# Redesigning an antibody Fv against Cx9C motif-containing protein 4

The target is mitochondrial Cx9C motif-containing protein 4 from Agaricomycetes.

Target sequence (residues cited without a prefix): MQKVVCQNEACALQGCLGKNTYSPEKCDEQMRRLYLCCQRMYDSNSNADSHPCPMPSVVDRWLKSHPPQGQKSSEISG

Starting Fv (heavy chain H: and light chain L:, each numbered sequentially): VH: QITLKESGPTLVKPTQTLTLTCTFSGFSLNNPLIGVSWIRQPPGKALEWLALIFSAGYKRNNPSLKSRLTVTKDTSKNQVVLTMTNMDPVDTATYYCARLDHDDMDQYWGQGTLVTVSS VL: DIQMTQSPSSLSTSVGDRVTITCRASQGIEDQLAWYQQKPGKAPKLLIYEASKLQSGVASRFSGSGSGTDFTFTISSLQPEDVATYFCQQNYDGVPTFGQGTKLEIK

The predicted pose of the binder on its target:
């Protein structure tokens, strides 16, 4: 059986989605964990690919618009 | 164009095992936000959810049917397979497979296949 | 299993009328309720999810409200194409269950 990068994170997200079908926002933490895993994959090899992971731009955009609860996106140059 | 189609036997004898295949096109079960479900509707009765499977292998069966149900997938063939053991006349129903995209709640259902369980 | 009791079982009314259908859950399900429309010979179509959220592409005359155990589906002004059976569905605990349906007809 081939290992799929970020498969465990994808499975956890899917468990949450299956239990919260009509409230997908309740699964934002699981989505964040998946996308952080995808981001680490892309950071280590920009040409890497894994089925659970969308394109790097999609991952980056989602993470910026969904910071952990109680945190704000920040800009260093500010 | 996204389509799903159920295939398998339409007549099954009591105690036999039913195997239904959902063959789909227009999407791949690689996307972690897409799940495929099996649902049935006995004639004149409410819909009943049977099982759910996602790309990374998360799956659930309706606990009222317990170990009677097995759901599997073959991503390379664009198929999801339902197996239901020990069929009984009360299991006579139209069986549907359906795709739900949890990103935008888009749903696509197959046309359904009537399975009759009788001697 | 969480049982969904839907009422009425059938309803006949006129074009332009307001239609109200209710579902009651056997236990609290918060807002984890969806409403579906099913026309004869067709698969169900999702109209409302999370009790009150309108699915994309669904006409604004459809609405839903409620939380906990009591939920209401409303068509503000019935149109001829709305003849169908309507179902509620809950997924509070990851085991979806459906109401028995309300058959809607036009006089």
């Amino acid at each position: 059986m081939q290992k799929v990068v970020c498969q465990n994170e994808a499975c956890a997200l899917q468990g949450c989605l299956g239990k919260n079908t009509y409230s997908p926002e309740k699964c934002d933490e699981q989505m964040r964990r998946l996308y952080l895993c995808c981001q680490r994959m892309y950071d280590s090899n920009s040409n890497a690919d894994s089925h659970p992971c969308p394109m790097p731009s999609v991952v980056d955009r989602w993470l910026k618009s969904h910071p952990p609860q109680g945190q704000k996106s920040s800009e260093i140059s500010g | 164009q996204i389509t799903l189609k159920e295939s398998g036997p339409t007549l099954v004898k009591p105690t036999q095992t039913l195997t239904l295949t959902c063959t789909f096109s227009g999407f791949s079960l690689n996307n972690p936000l897409i799940g495929v479900s099996w649902i049935r509707q006995p004639p004149g009765k409410a819909l009943e959810w049977l099982a759910l499977i996602f790309s990374a292998g998360y799956k659930r069966n309706n606990p009222s049917l317990k170990s009677r149900l097995t759901v599997t997938k073959d991503t390379s063939k664009n198929q999801v397979v339902l197996t239901m053991t020990n069929m009984d006349p009360v299991d006579t129903a139209t069986y549907y497979c359906a795709r739900l995209d949890h990103d935008d709640m888009d749903q696509y259902w197959g046309q359904g296949t009537l399975v009759t369980v009788s001697s | 299993d969480i049982q969904m009791t839907q009422s009425p079982s059938s309803l006949s009314t006129s074009v332009g009328d307001r239609v109200t259908i209710t579902c009651r859950a056997s236990q609290g399900i918060e807002d984890q309720l969806a409403w579906y429309q099913q026309k004869p010979g067709k698969a169900p179509k999702l109209l409302i999810y999370e009790a009150s959220k309108l699915q994309s592409g669904v006409a604004s005359r459809f609405s839903g409200s409620g939380s906990g155990t009591d939920f209401t589906f409303t068509i503000s002004s019935l149109q001829p194409e709305d003849v169908a059976t309507y179902f509620c569905q809950q997924n509070y605990d990851g085991v979806p269950t459906f109401g028995q349906g309300t058959k809607l007809e036009i006089k």

Every structure and every shift in binding described here comes from computation, not measurement.

## H:phenylalanine 54 to threonine, H:alanine 56 to threonine, H:methionine 105 to tyrosine

If these substitutions are engineered into the starting binder, the target is predicted to find it a far looser partner. Originally, H:Phe54 rests against Gln14, Leu17 and Gly18, H:Ala56 against Gln7, Ala10 and Cys11, and H:Met105 against Tyr22 and Pro24. The variant cannot be placed reliably, so its contacts are unknown. The starting design remains the current lead.

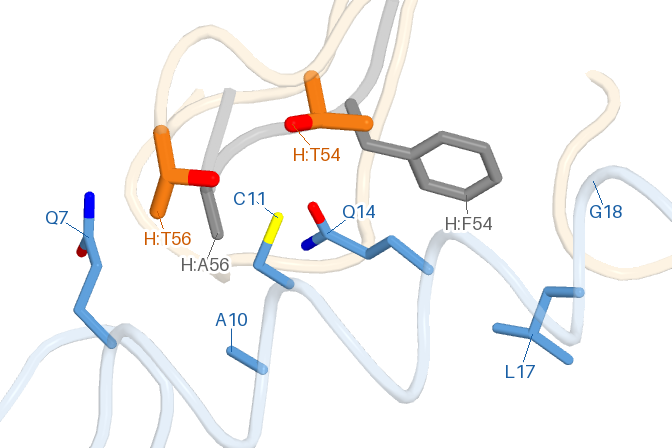
Threonines at H:54 and H:56, overlaid on the earlier pose near Gln7, Gln14 and Leu17, with old side chains gray, new ones orange and target residues blue. The close-ups each come from a single predicted structure, whose polar contacts are dashed; the text follows the consensus of the predictions, so the two can differ.

## H:asparagine 30 to serine, H:arginine 60 to glutamate, L:asparagine 91 to leucine

Predicted annotation for this trio: affinity-reducing. L:Leu91 still touches Thr21 and Tyr22 but cannot make the asparagine's hydrogen bonds to Thr21 and the Gly18 backbone. H:Ser30 loses the bond to His51. Removing the positive charge near Lys19 apparently fails to compensate, and nothing is kept.

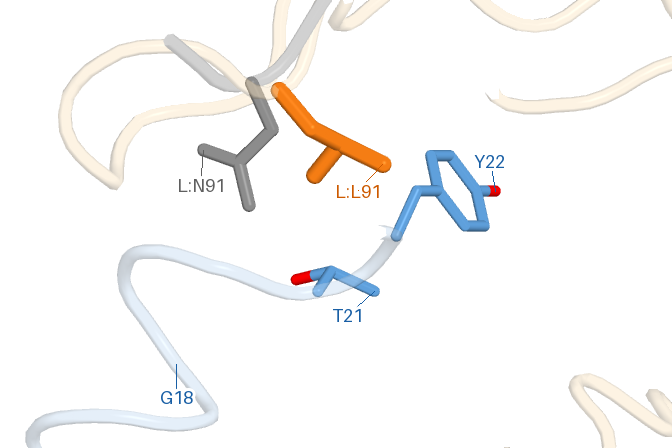
L:asparagine 91 to leucine, beside Gly18, Thr21 and Tyr22.

## H:proline 32 to valine, H:alanine 56 to glutamate, H:glutamine 107 to glutamate

The computed verdict on these substitutions is improved binding. H:Glu56 keeps the backbone hydrogen bond to Gln14, while its longer, polar side chain bonds to Gln7 and His51, plausibly offsetting H:Asn30's lost hold on His51. H:Val32 trades Pro52 for packing against Ala10 and Gln14, and H:Glu107 grazes Tyr22. This becomes the current lead.

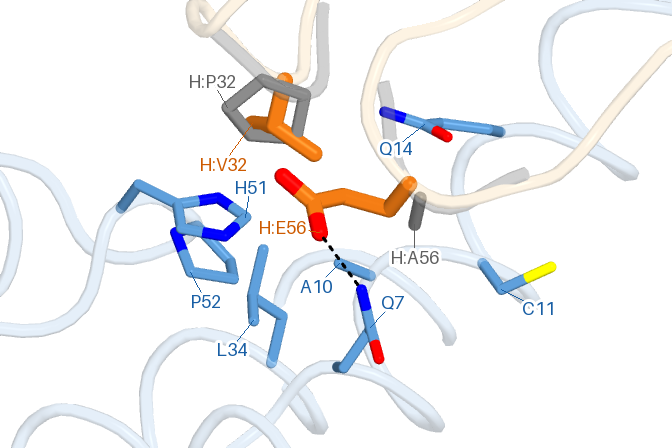
H:alanine 56 to glutamate and H:proline 32 to valine, with Gln7, Ala10, Gln14 and His51.

## H:leucine 52 to tyrosine, H:glutamate 56 to tryptophan, H:histidine 102 to isoleucine

With these substitutions built in, the target is expected to find the binder a much looser partner. In the current lead, H:Leu52 skims Gly18, H:Glu56 bonds to Gln7 and His51, and H:His102 meets Leu17 and Thr21. The larger aromatics may crowd the target helix, but no dependable structure shows this. The lead stands.

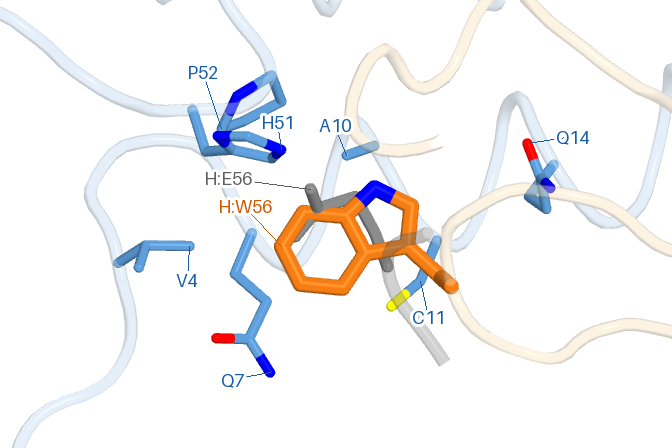
H:glutamate 56 to tryptophan, with Gln7, Gln14, His51 and Pro52.

## H:phenylalanine 54 to glycine, H:tyrosine 58 to phenylalanine, L:aspartate 31 to glycine

Modelled annotation for this set: strongly affinity-reducing. Glycine removes the H:Phe54 ring that covers Gln14, Leu17 and Gly18. That seems the likeliest cause, since H:Tyr58 sheds only a hydroxyl and L:Asp31 hardly reaches Ser23 and Lys26, but the variant's placement is too uncertain to tell. The design is dropped.

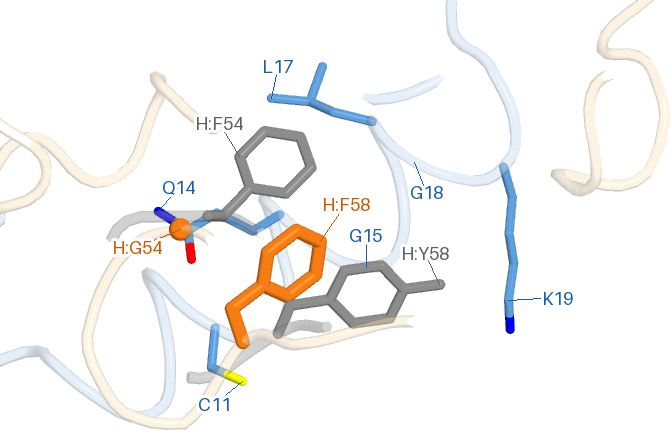
H:phenylalanine 54 to glycine and H:tyrosine 58 to phenylalanine, overlaid on the earlier pose near Gln14, Gly15 and Leu17.

## H:aspartate 104 to threonine, L:aspartate 93 to asparagine, L:proline 96 to isoleucine

The predicted verdict on this combination is improved binding. None of the old residues holds a steady contact. Now L:Asn93 brushes Lys19 and L:Ile96 brushes Thr21, while H:Thr104 stays clear of the target. Such faint contacts do not explain the gain. All three substitutions enter the current lead.

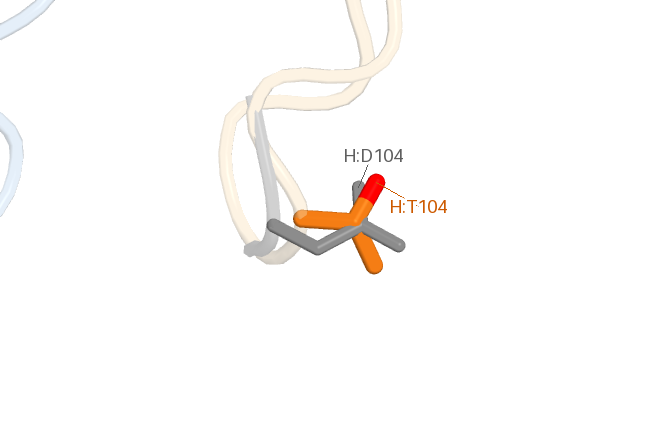
H:aspartate 104 to threonine, with no target residue close enough to draw.

## H:glycine 57 to serine, H:glutamate 107 to glutamine, L:tyrosine 49 to methionine

If the binder takes these substitutions, the target is predicted to find it a far looser partner. H:Ser57 gains a hydrogen bond to Gln7, but H:Glu56 loses its own. H:Glu107 bonds to Tyr22 in the current lead, whereas glutamine scarcely reaches it, suggesting that a charged acceptor suits this tyrosine. L:Met49 preserves packing against Tyr22. None is retained.

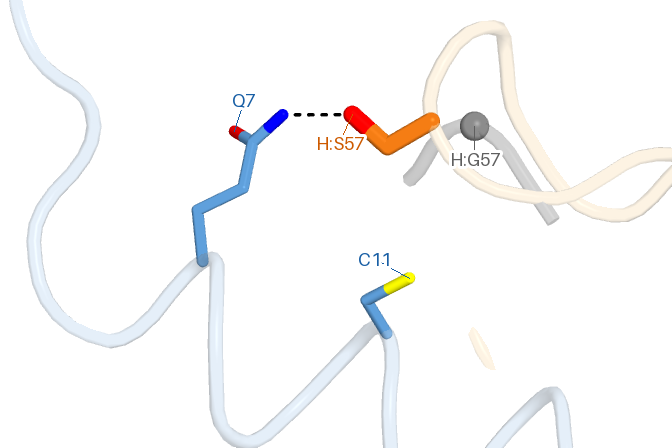
H:glycine 57 to serine, beside Gln7 and Cys11.

## H:phenylalanine 54 to asparagine, L:glycine 94 to glutamine, L:isoleucine 96 to serine

Computed annotation for these substitutions: sharply affinity-reducing. H:Asn54 hydrogen-bonds to Gln14 but abandons Leu17 and Gly18, probably a poor exchange for a broad hydrophobic ring. H:Glu56 also releases Gln7. L:Gln94 settles against Lys19, while L:Ser96 loses a faint contact with Thr21. The current lead is unchanged.

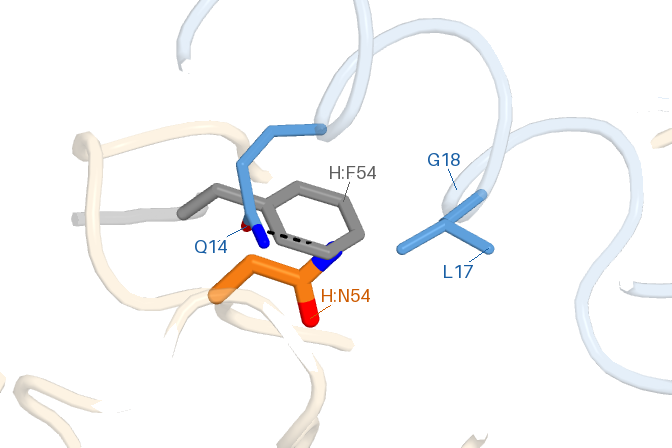
H:phenylalanine 54 to asparagine, with Gln14, Leu17 and Gly18.

## H:leucine 33 to threonine, L:glutamate 30 to alanine, L:tyrosine 49 to tryptophan

The modelled verdict on this trio is reduced binding. H:Thr33 reaches Leu17 as well as Met31, and L:Trp49 reaches Pro24 as well as Tyr22. However, L:Ala30 cannot form the salt bridge to Lys26, H:Leu100 leaves Thr21 and Tyr22, and H:His102 loses its bond to the Thr21 backbone. These losses seem to outweigh the added packing, and the design is set aside.

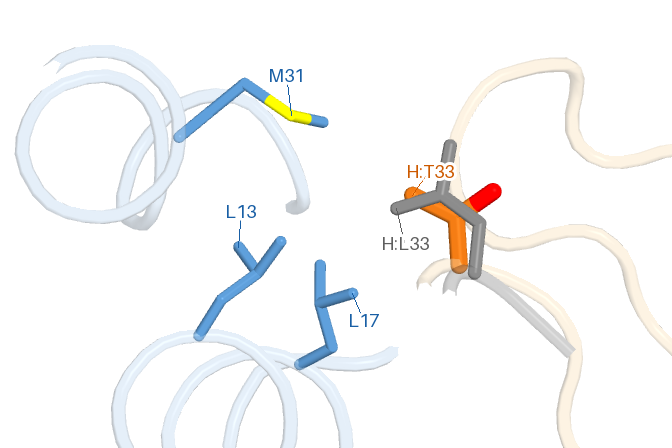
H:leucine 33 to threonine, with Leu13, Leu17 and Met31.

## H:asparagine 31 to serine, H:glycine 35 to glutamate, H:methionine 105 to phenylalanine

If these substitutions go in, the target is expected to find a much looser partner. H:Phe105 meets Tyr22 and Pro24 as methionine does, and H:31 remains out of contact. H:Glu35 introduces bulk and charge near Gly18 and Thr21, perhaps explaining why H:Leu100 and H:His102 loosen their hold on Thr21, although L:Asn91 gains hydrogen bonds there. The current lead stays.

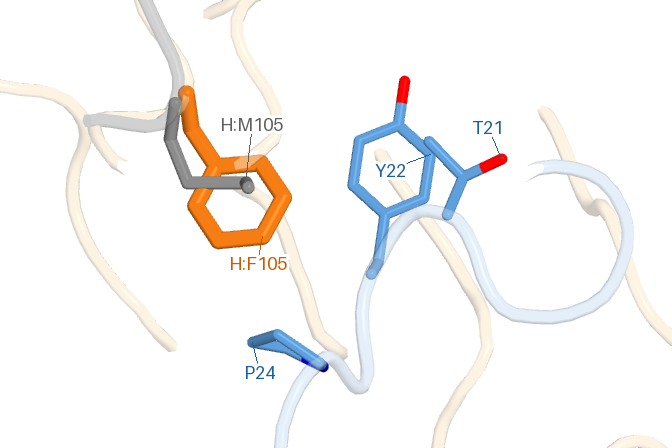
H:methionine 105 to phenylalanine, with Thr21, Tyr22 and Pro24.

## H:valine 32 to proline, H:glutamate 56 to alanine, H:threonine 104 to aspartate

Predicted annotation for these reversions: strongly affinity-reducing. Alanine forfeits the hydrogen bonds to Gln7 and His51, and proline rests on Leu34 instead of Ala10 and Gln14. Backbone bonds to Gln14 survive, and H:104 has no lasting contact either way. This supports the earlier substitutions as a group, and they stay.

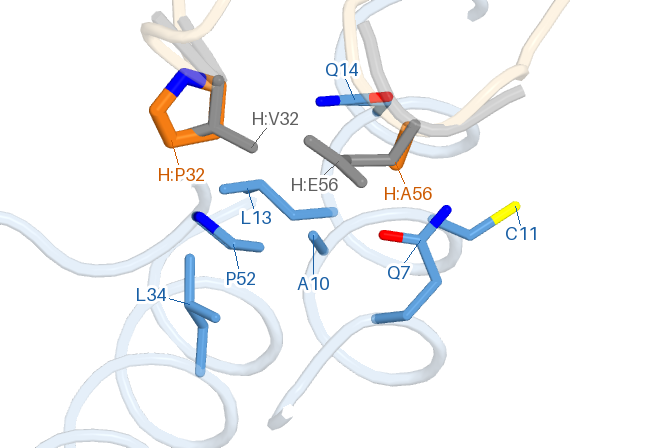
H:glutamate 56 to alanine and H:valine 32 to proline, with Gln7, Ala10, Gln14 and Leu34.

## H:tyrosine 58 to aspartate, H:arginine 60 to glycine, H:aspartate 103 to glutamate

The computed verdict on this set is improved binding. None of the new residues steadily touches the target, and the tyrosine's packing against Gln14 and Gly15 disappears. Neighbors adjust: H:Lys59 meets Gln14, H:His102 shifts its packing from Thr21 to Pro24, and H:Glu107 leans on Tyr22. Removing arginine near Lys19 may ease repulsion, though the design with glutamate there fares worse. This becomes the current lead.

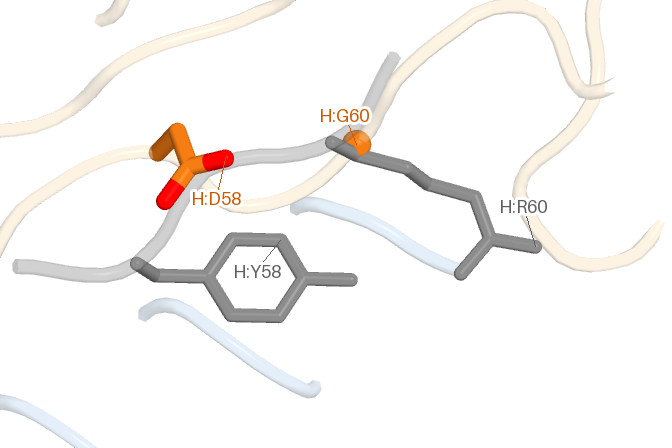
H:tyrosine 58 to aspartate and H:arginine 60 to glycine, with the old binder overlaid on the new pose and no target residue near enough to draw.

## H:asparagine 30 to threonine, H:lysine 59 to tryptophan, H:leucine 100 to serine

With these substitutions engineered in, the target is predicted to find a far looser partner. Beforehand, H:Asn30 grazes His51, H:Lys59 lies against Gln14, and H:Leu100 covers Thr21 and Tyr22. Tryptophan may be too large or serine too small, but no trustworthy arrangement emerges to check either idea. Nothing carries forward.

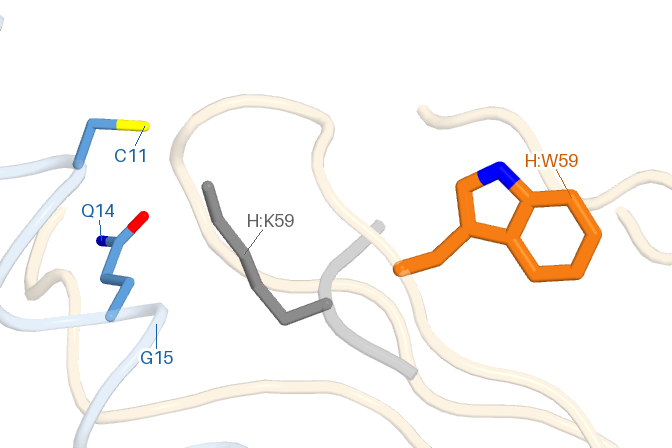
H:lysine 59 to tryptophan, overlaid on the earlier pose near Cys11, Gln14 and Gly15.

## H:valine 32 to leucine, H:methionine 105 to valine, L:isoleucine 96 to glycine

Modelled annotation for this combination: greatly affinity-reducing. H:Leu32 gains Pro52 but loses Leu13 and Leu34, and the shorter H:Val105 misses Pro24. L:Gly96 gives up a slight touch on Tyr22 and may loosen its loop, where L:Gly94 loses a backbone bond to Lys19. Shape appears to matter even among hydrophobic residues. The current lead holds.

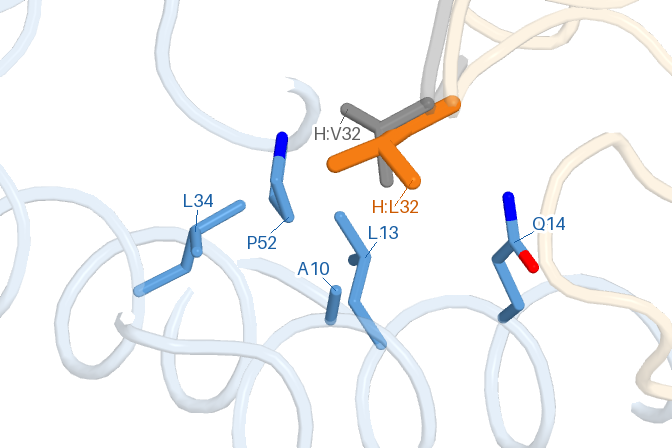
H:valine 32 to leucine, with Ala10, Leu13, Gln14, Leu34 and Pro52.

## H:histidine 102 to tyrosine, L:glutamate 50 to threonine, L:glutamine 89 to isoleucine

The predicted verdict on these substitutions is reduced binding. L:Thr50 removes a negative charge near Glu25, but L:Asp31 inherits both that repulsion and the bond to Ser23. L:Thr50 and L:Ile89 engage Tyr22, while H:Leu100's packing and H:Glu107's bond there vanish, and H:Tyr102 loses Pro24. The exchange seems unfavorable overall and is not kept.

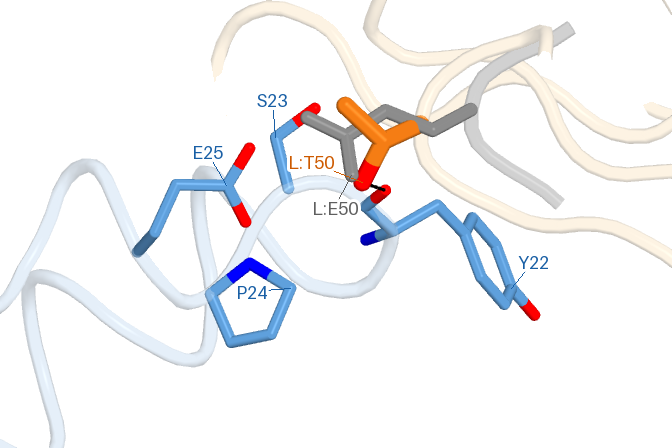
L:glutamate 50 to threonine, with Tyr22, Ser23, Pro24 and Glu25.

## H:asparagine 30 to serine, H:glutamate 56 to phenylalanine, L:asparagine 91 to alanine

If this trio is introduced, the target is expected to find a looser partner. H:Phe56 lies against Gln7 but cannot reproduce glutamate's hydrogen bond, and H:Val32 loses packing against Gln14 and Leu34. H:Ser30 and L:Ala91 keep their predecessors' contacts, so suspicion falls on H:56, without proof. The current lead remains.

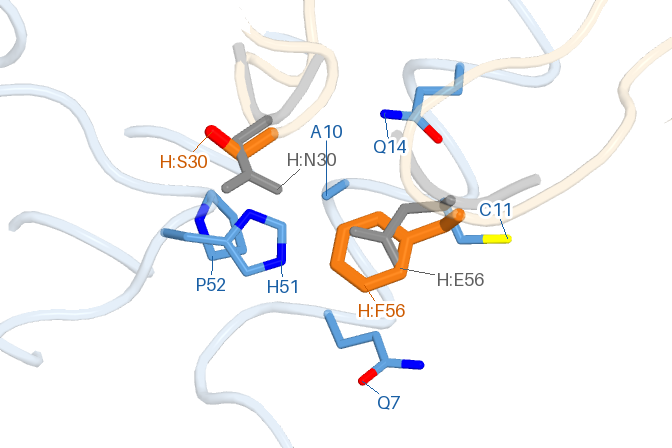
H:glutamate 56 to phenylalanine and H:asparagine 30 to serine, with Gln7, Gln14, His51 and Pro52.

## The resulting design and what the target wants

The best design, predicted to bind far better than the start, carries H:Val32, H:Glu56, H:Asp58, H:Gly60, H:Glu103, H:Thr104, H:Glu107, L:Asn93 and L:Ile96.

Its sequence: VH: QITLKESGPTLVKPTQTLTLTCTFSGFSLNNVLIGVSWIRQPPGKALEWLALIFSEGDKGNNPSLKSRLTVTKDTSKNQVVLTMTNMDPVDTATYYCARLDHETMDEYWGQGTLVTVSS VL: DIQMTQSPSSLSTSVGDRVTITCRASQGIEDQLAWYQQKPGKAPKLLIYEASKLQSGVASRFSGSGSGTDFTFTISSLQPEDVATYFCQQNYNGVITFGQGTKLEIK

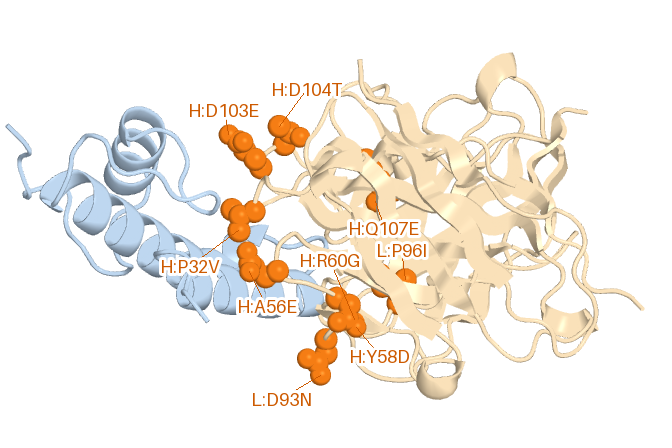
The whole final complex, with the target pale blue, the binder pale orange and side chains that differ from the start as orange spheres.

Along the target helix around Gln14, the predictions favor a compact valine at H:32, an aromatic ring at H:54 and a glutamate at H:56 that hydrogen-bonds to Gln7. Around Tyr22, they favor hydrophobic packing from H:Leu100, H:Met105 and L:Tyr49, with hydrogen bonds from H:Glu107 and L:Tyr36. Nearby, H:His102 bonds to the Thr21 backbone, L:Gln32 and L:Glu50 bond to Ser23, and acidic L:Glu30 pairs with Lys26.

The predictions disfavor designs that shrink H:54, H:100 or H:105, put aromatics at H:56 or H:105, fill H:35 with glutamate, or trade polar partners for extra packing. Because substitutions always come in groups here, each preference at a single position remains an inference.